Student: The target is an ASCH domain-containing protein from Dysgonomonas.

Target sequence: MILNFSKKFPWGENTDFVDKIDDKIKVHSIREDKSDRWKPGKLIHLTTGSRTKYYDCFNELDCISVQSIEIKEIDEFDSKHGWIHRVQIKHKAGWVDEFVRVFNVIVDGRILCTSEIVKLARNDGFDSTHDFFRWFNGNYTGKIIHWTDLRY

Starting binder: MEIEIKRRSNKKKRNYELIARDDDDDDDDIDVRVEFGLSSDVSDEERRRFLEYVLRIKIQLMERAKKEEQ

Computed backbone of the complex, before any changes:
């Protein structure tokens, strides 16, 4: 089965996913799998440049395990007992109001805590949760395709 | 990063302020502030989930601010 990796993020920065996979920093990939095709034991062809003359299969790994993942935006109406008044960052000239969208990450039906989300984003090859949620910038349902023994 | 939760005594706001700073003890270059309210009759689980939500706001904003400085 083929996993193709983009060399650039939509915002123009390099992903470095090939190097991160080679360096064992990126140890899984998150993909839609509506047909439930990913299973332990599948051979993964890790590629770049799909449908171009620069196509390259840079690695072959076994799928070790699969987990279900959901990314769901947190609705402020979810907590009638708590509410946000202001979110601000300090600049030279003083405090400035900011807006942040926040998401739960749910793996195999378990809501991950903040430290687990930080680790998941790093293990998927993102330098920060900011980059992770820029990439997954809406509600998402899919699979974590593991090629190591890591599980959440 | 240091994370501190302070209760603000304000009649309009039975409220809390969460402040995040850089990990450096002597340098507060980036400060993020979240003002929020939380009902006194909330369950322990609801309180924990809401405080996690507040924390995620701060972390994501701190990370965004660090990236924009580059």
């Amino acid at each position: 089965m083929i996993l193709n990796f983009s060399k650039k993020f939509p915002w123009g920065e390099n992903t470095d996913f090939v190097d991160k996979i080679d360096d064992k920093i990126k140890v899984h990939s998150i993909r839609e799998d509506k047909s439930d095709r990913w299973k332990p034991g599948k051979l993964i062809h890790l590629t770049t440049g799909s449908r171009t003359k620069y196509y390259d299969c840079f690695n072959e790994l076994d799928c070790i395990s699969v987990q279900s993942i959901e990314i769901k935006e947190i609705d402020e109406f979810d907590s009638k007992h708590g509410w946000i008044h202001r979110v601000q960052i300090k600049h030279k000239a003083g405090w400035v109001d900011e807006f942040v969208r926040v998401f739960n990450v749910i793996v195999d039906g378990r809501i991950l805590c903040t430290s687990e989300i930080v680790k998941l984003a790093r293990n998927d090859g993102f330098d920060s949760t900011h980059d992770f949620f820029r990439w997954f910038n809406g509600n998402y349902t899919g699979k974590i395709i593991h090629w190591t023994d890591l599980r959440y | 990063m240091e994370i501190e939760i302070k209760r603000r005594s304000n009649k309009k706001k039975r409220n809390y302020e969460l402040i995040a700073r850089d990990d450096d003890d002597d340098d507060d270059d980036i400060d993020v502030r979240v003002e929020f309210g939380l009902s006194s009759d909330v369950s322990d689980e609801e309180r924990r989930r809401f405080l996690e939500y507040v924390l995620r706001i701060k972390i994501q904003l701190m990370e965004r601010a660090k990236k924009e400085e580059q």

Tutor: All structures and outcomes here are computed, with effects judged by comparing predicted interfaces rather than by measurement.

Student: What happens with binder replacements Leu38 to Lys and Ser39 to Asp? Leu38 grazes target His81, Gly82 and Trp83, while Ser39 lies against His81, sharing a backbone hydrogen bond.

Tutor: The modelled interaction gets weaker. Lys38 only brushes target His81 and Asp39 finds no lasting partner, suggesting that this end of the binder's strand loosens.

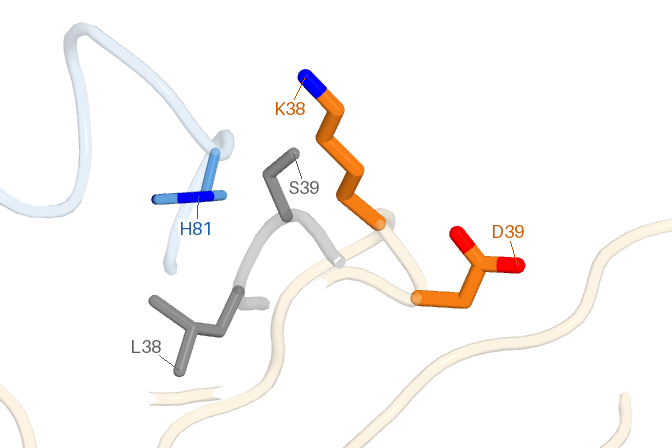
Leu38 to Lys and Ser39 to Asp near target His81, with old side chains gray, new ones orange and target residues blue. These views use one predicted model apiece and draw its polar contacts as dashes; the text counts only contacts that most of the models share.

Student: Next come Phe36 to Met and Lys67 to Arg. Phe36 touches target Ile84; Lys67, on the binder's helix, touches target His130 and forms salt bridges with Glu13 and Asp131.

Tutor: This variant also weakens the modelled interaction. Arg67 keeps those contacts, but Met36 shifts to target Trp83 and binder Ser39 lets go of His81, so the strand is the likelier cause.

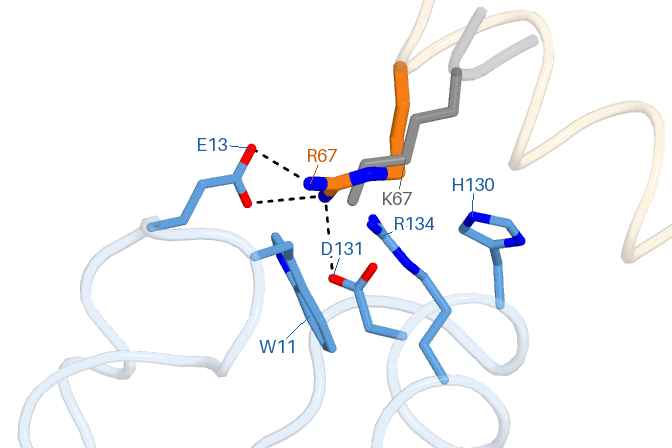
Lys67 to Arg, with target Glu13, His130, Asp131 and Arg134.

Student: And Arg33 to Val with Lys67 to His, at that salt-bridging position? Arg33 hydrogen-bonds to target Gln88 and rests on Trp95.

Tutor: The modelled interaction is much weaker, with no reliable placement of the binder. Both replacements sacrifice reach and positive charge, and either could be responsible.

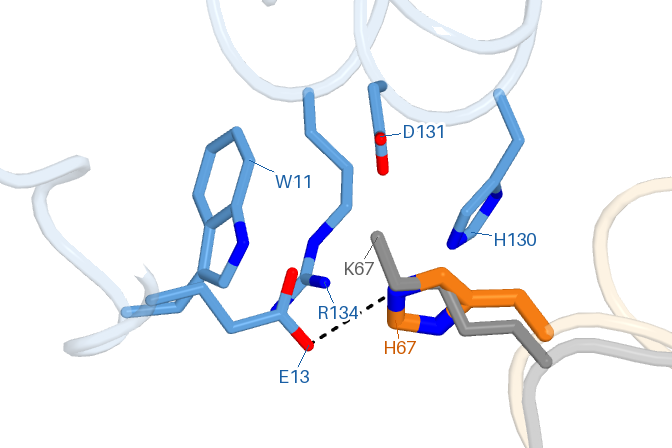
Lys67 to His, with target Glu13, His130 and Asp131.

Student: What about Glu35 to Ile and Tyr53 to Leu? Glu35 pairs its backbone with target His85 and Arg86; Tyr53 touches target Ile74, Ile84 and Val102.

Tutor: The modelled interaction gets stronger, making this the baseline. Ile35 keeps the pairing and packs against both partners, while Leu53 meets target Phe77 and Val102. Isoleucine suits strands, and leucine may fit that nonpolar patch better, but their contributions cannot be separated.

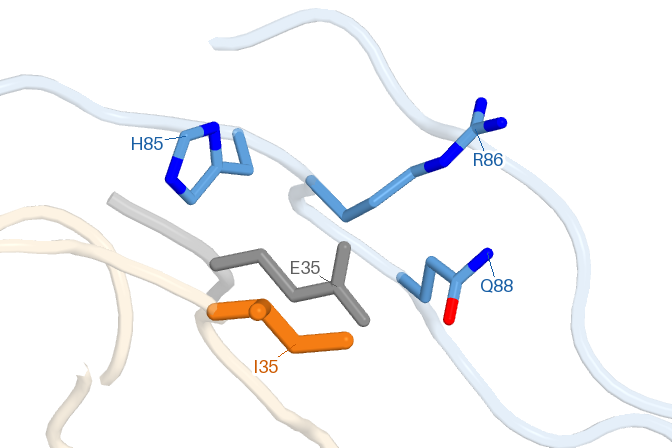
Glu35 to Ile, with target His85, Arg86 and Gln88.

Student: Suppose we take that Ile35 to Val, with Glu46 to Lys. Glu46 hydrogen-bonds to target His81.

Tutor: The modelled interaction weakens sharply, leaving no dependable arrangement. Valine offers less packing surface and lysine reverses a charge; either may matter.

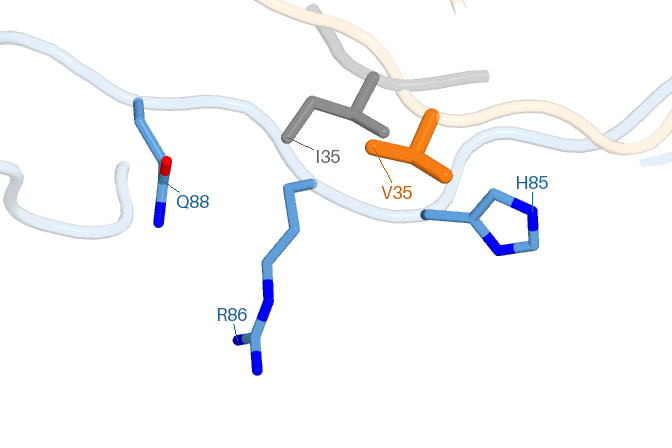
Ile35 to Val, laid onto the earlier pose, with target His85 and Arg86.

Student: How about Gly37 to Ala and Arg64 to His? Gly37 pairs with target Trp83's backbone. Arg64 forms a salt bridge with target Glu98, hydrogen-bonds to Phe99's backbone and touches His130.

Tutor: A much weaker modelled interaction results, and the binder's position is uncertain. Alanine may crowd the paired strands, and histidine probably cannot span arginine's contacts.

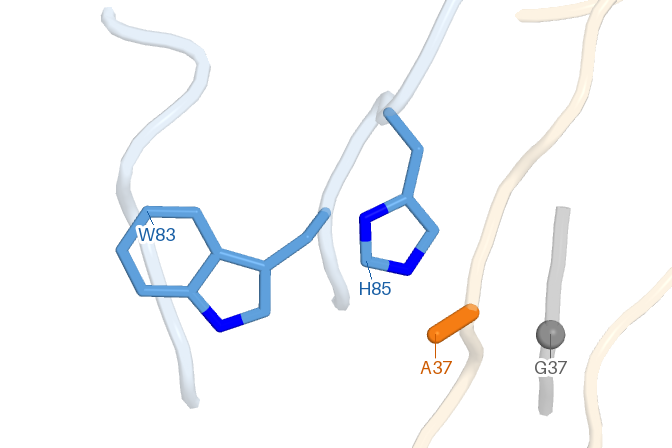
Gly37 to Ala, with target Trp83 and His85.

Student: What of Phe50 to Ile and Leu53 to Tyr? Phe50 covers target Gly82, Trp83 and Ile84; Leu53 touches Phe77 and Val102.

Tutor: The modelled interaction comes out weaker. Ile50 moves to target Phe77, and Tyr53 gains a hydrogen bond to His85, but binder Ile35 loses its backbone bond to that histidine. The repacking seems to disturb the strand pairing.

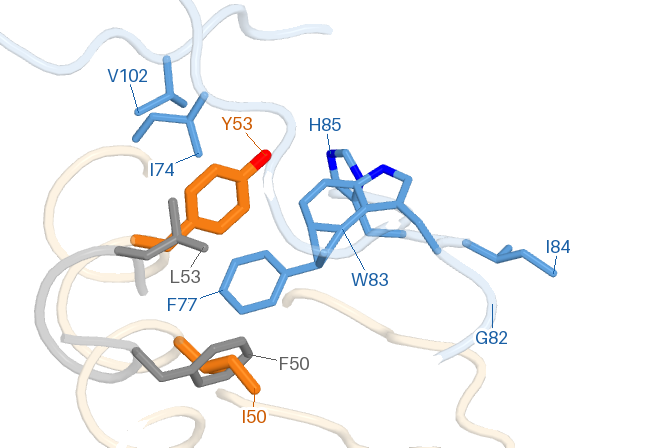
Leu53 to Tyr and Phe50 to Ile, with target Phe77, Trp83, Ile84 and His85.

Student: And Leu38 to Tyr with Arg56 to Pro? Leu38 makes only glancing contact. Arg56 touches target Val102, Thr114 and Ile117, and hydrogen-bonds to Phe103's backbone and Asn104.

Tutor: The modelled interaction becomes far weaker, without a trustworthy complex. Proline within a helix disrupts backbone hydrogen bonding, making it the natural suspect, though tyrosine may contribute.

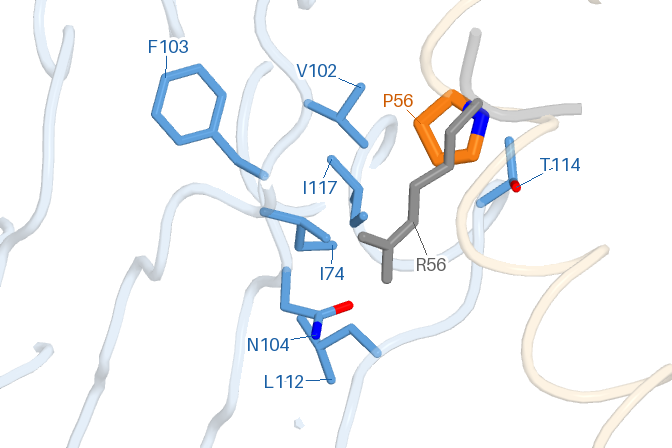
Arg56 to Pro, with target Val102, Phe103, Asn104 and Thr114.

Student: What about Arg33 to Tyr and Gly37 to Phe? The old residues meet target Gln88 and Trp95, and Trp83, respectively.

Tutor: Again the modelled interaction is much weaker and the placement unresolved. Both variants replacing Gly37 fare badly, consistent with limited room, but so do both replacing Arg33.

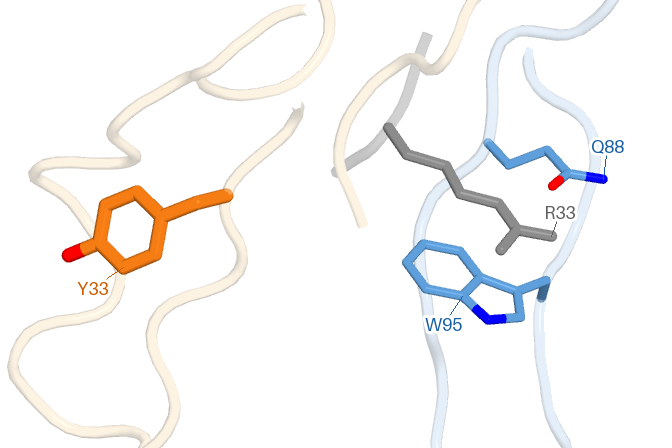
Arg33 to Tyr, laid onto the earlier pose, with target Gln88 and Trp95.

Student: Then Arg56 to Leu and Glu69 to Arg? Arg56 has those bonds to target Phe103 and Asn104, while Glu69 has no persistent contact.

Tutor: The modelled interaction strengthens, and both replacements enter the baseline. Leu56 packs against target Val102 and Thr114, while Arg69 stays unengaged. Arginine's hydrogen bonds appear dispensable if a helix-friendly nonpolar residue covers this spot, though position 69 could act indirectly.

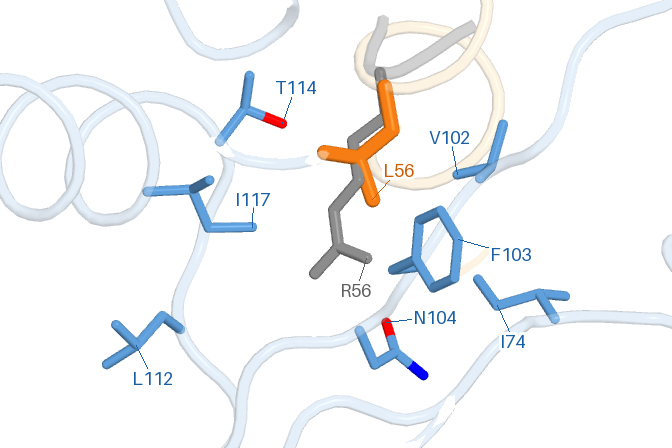
Arg56 to Leu, with target Val102, Phe103, Asn104 and Thr114.

Student: How do Leu53 to Ile and Arg64 to Glu fare? Leu53 now touches target Ile74 and Phe77; Arg64 still pairs with Glu98.

Tutor: They make the modelled interaction weaker. Ile53 scarcely reaches its neighbours, and Glu64 hydrogen-bonds to target His130 but loses the salt bridge. Poorer packing and a negative charge near target Glu98 are both plausible causes.

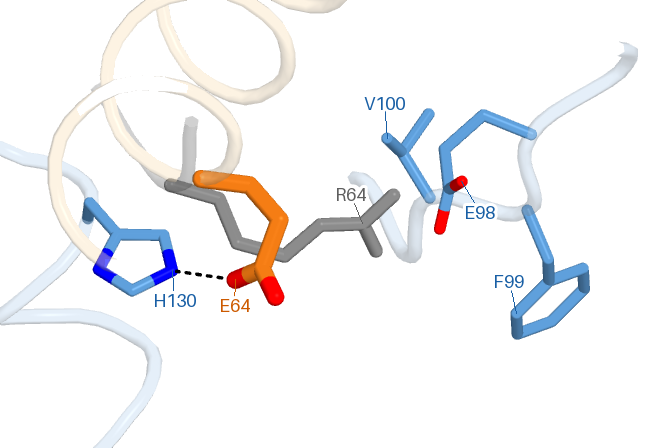
Arg64 to Glu, with target Glu98, Phe99 and His130.

Student: And Ile57 to Glu with Glu63 to Arg? Ile57 nestles among target Phe77, Ile84, Val87, Val100 and Val102. Glu63 touches target Ser128 and hydrogen-bonds to Thr129 and His130.

Tutor: The modelled interaction weakens greatly, and no convincing pose emerges. Burying a charge in that hydrophobic pocket is probably costly, whatever the reversal at 63 adds.

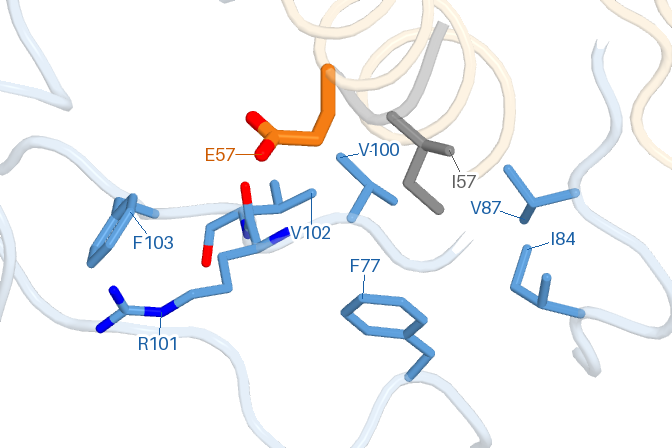
Ile57 to Glu, laid onto the earlier pose, with target Phe77, Ile84, Val87, Val100 and Val102.

Student: What if Val34 to Thr accompanies Arg64 to Glu? Val34 touches target Ile84, and Arg64 holds its salt bridge.

Tutor: The modelled interaction is far weaker, with the binder's location in doubt. The earlier Glu64 variant kept its pose, so a hydroxyl beside target Ile84 may compound the lost charge pair.

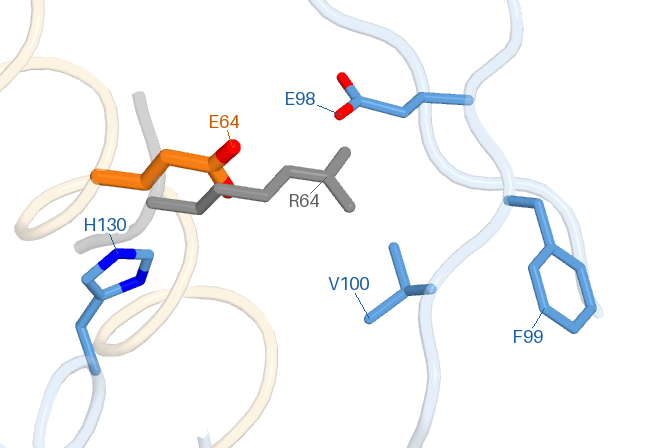
Arg64 to Glu, with target Glu98, Val100 and His130.

Student: What about Val32 to Tyr and Ile35 to Ala? Val32 touches target Ile89; Ile35 lies across His85 and Arg86.

Tutor: Here the modelled interaction gets much weaker. Tyr32 still touches target Ile89, and Ala35 keeps its backbone bonds but stops packing against His85. That small change hardly explains the drop; alanine's poorer strand preference may contribute.

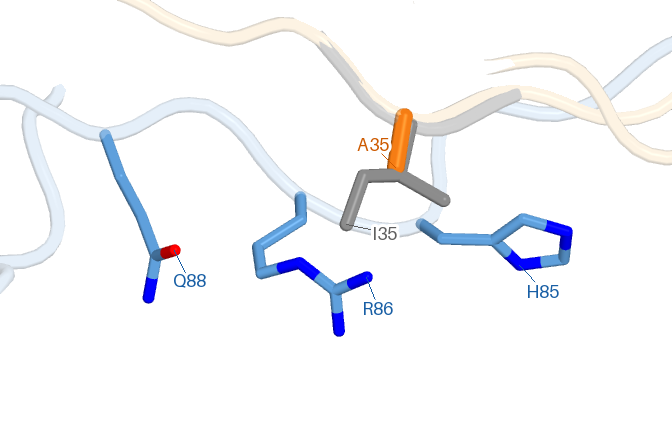
Ile35 to Ala, with target His85, Arg86 and Gln88.

Student: And Asp31 to Val with Gln60 to Glu? Asp31 pairs with target Lys90's backbone and touches Lys90 and Trp95. Gln60 hydrogen-bonds to target Thr129 and touches Phe133.

Tutor: A stronger modelled interaction makes this the baseline. Val31 keeps the backbone bond and the contact with target Trp95. Glu60 touches target Val100 and hydrogen-bonds to His130, although binder Glu63 loses its hydrogen bonds. Valine's strand preference and the new histidine bond could both help.

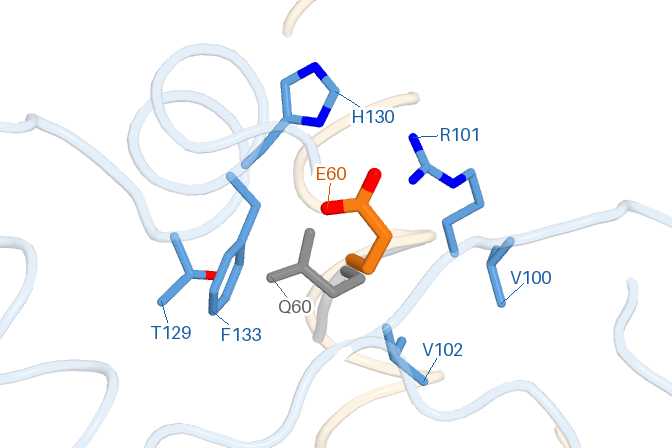
Gln60 to Glu, with target Val100, Thr129, His130 and Phe133.

Student: How about Glu52 to Asp and Ile57 to Tyr? Glu52 touches target Cys113 and hydrogen-bonds to Thr114; Ile57 fills the hydrophobic pocket.

Tutor: The modelled interaction weakens. Asp52 preserves those bonds, but Tyr57 misses target Phe77 and binder Leu53 loses Ile74, suggesting that the ring fits awkwardly.

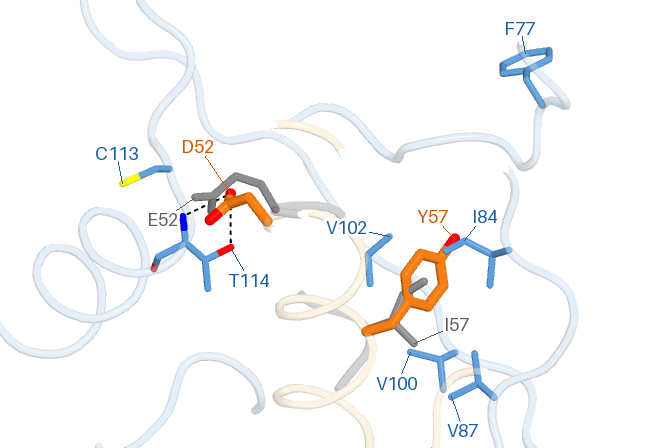
Ile57 to Tyr and Glu52 to Asp, with target Phe77, Val100, Cys113 and Thr114.

Student: And Val31 to Asp with Ile57 to Tyr, in that same pocket? Val31 meets target Lys90 and Trp95.

Tutor: The modelled interaction ends up much weaker. Asp31 regains packing against target Lys90, while Tyr57 again misses Phe77. The larger drop hints that valine matters at 31, though the contacts don't show why.

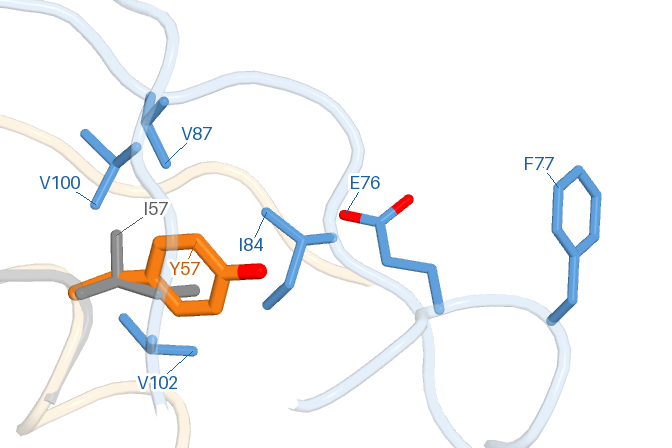
Ile57 to Tyr, with target Phe77, Ile84, Val87, Val100 and Val102.

Student: Which design is best overall?

Tutor: The baseline carrying Val31, Ile35, Leu53, Leu56, Glu60 and Arg69, whose modelled interaction is much stronger than the starting binder's.

Its sequence is: MEIEIKRRSNKKKRNYELIARDDDDDDDDIVVRVIFGLSSDVSDEERRRFLELVLLIKIELMERAKKERQ

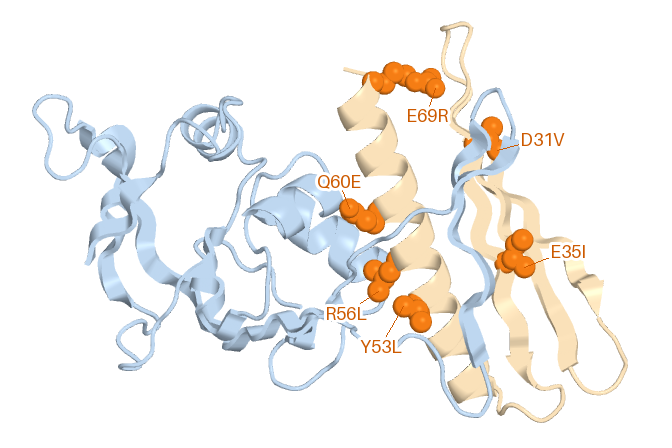
The final complex, with the target pale blue, the binder pale orange and side chains differing from the start as orange spheres.

Student: So what does this target want?

Tutor: The predictions favor a binder strand, positions 31 to 39, paired along target His81 to Lys90. They favor branched nonpolar residues at 31, 34 and 35, with Arg33, Phe36, Gly37 and Ser39 retained.

On the binder's helix, they favor Phe50, Leu53, Leu56 and Ile57 against the target's hydrophobic face. Around these, Glu52 bonds to target Thr114, Glu60 to His130, Arg64 to Glu98, and Lys67 to Glu13 and Asp131.

Since replacements come in pairs, individual preferences remain inferences. The predictions argue against proline in the helix, charge or an aromatic ring at 57, shrinking 35, enlarging 37 and removing the positive charge at 64.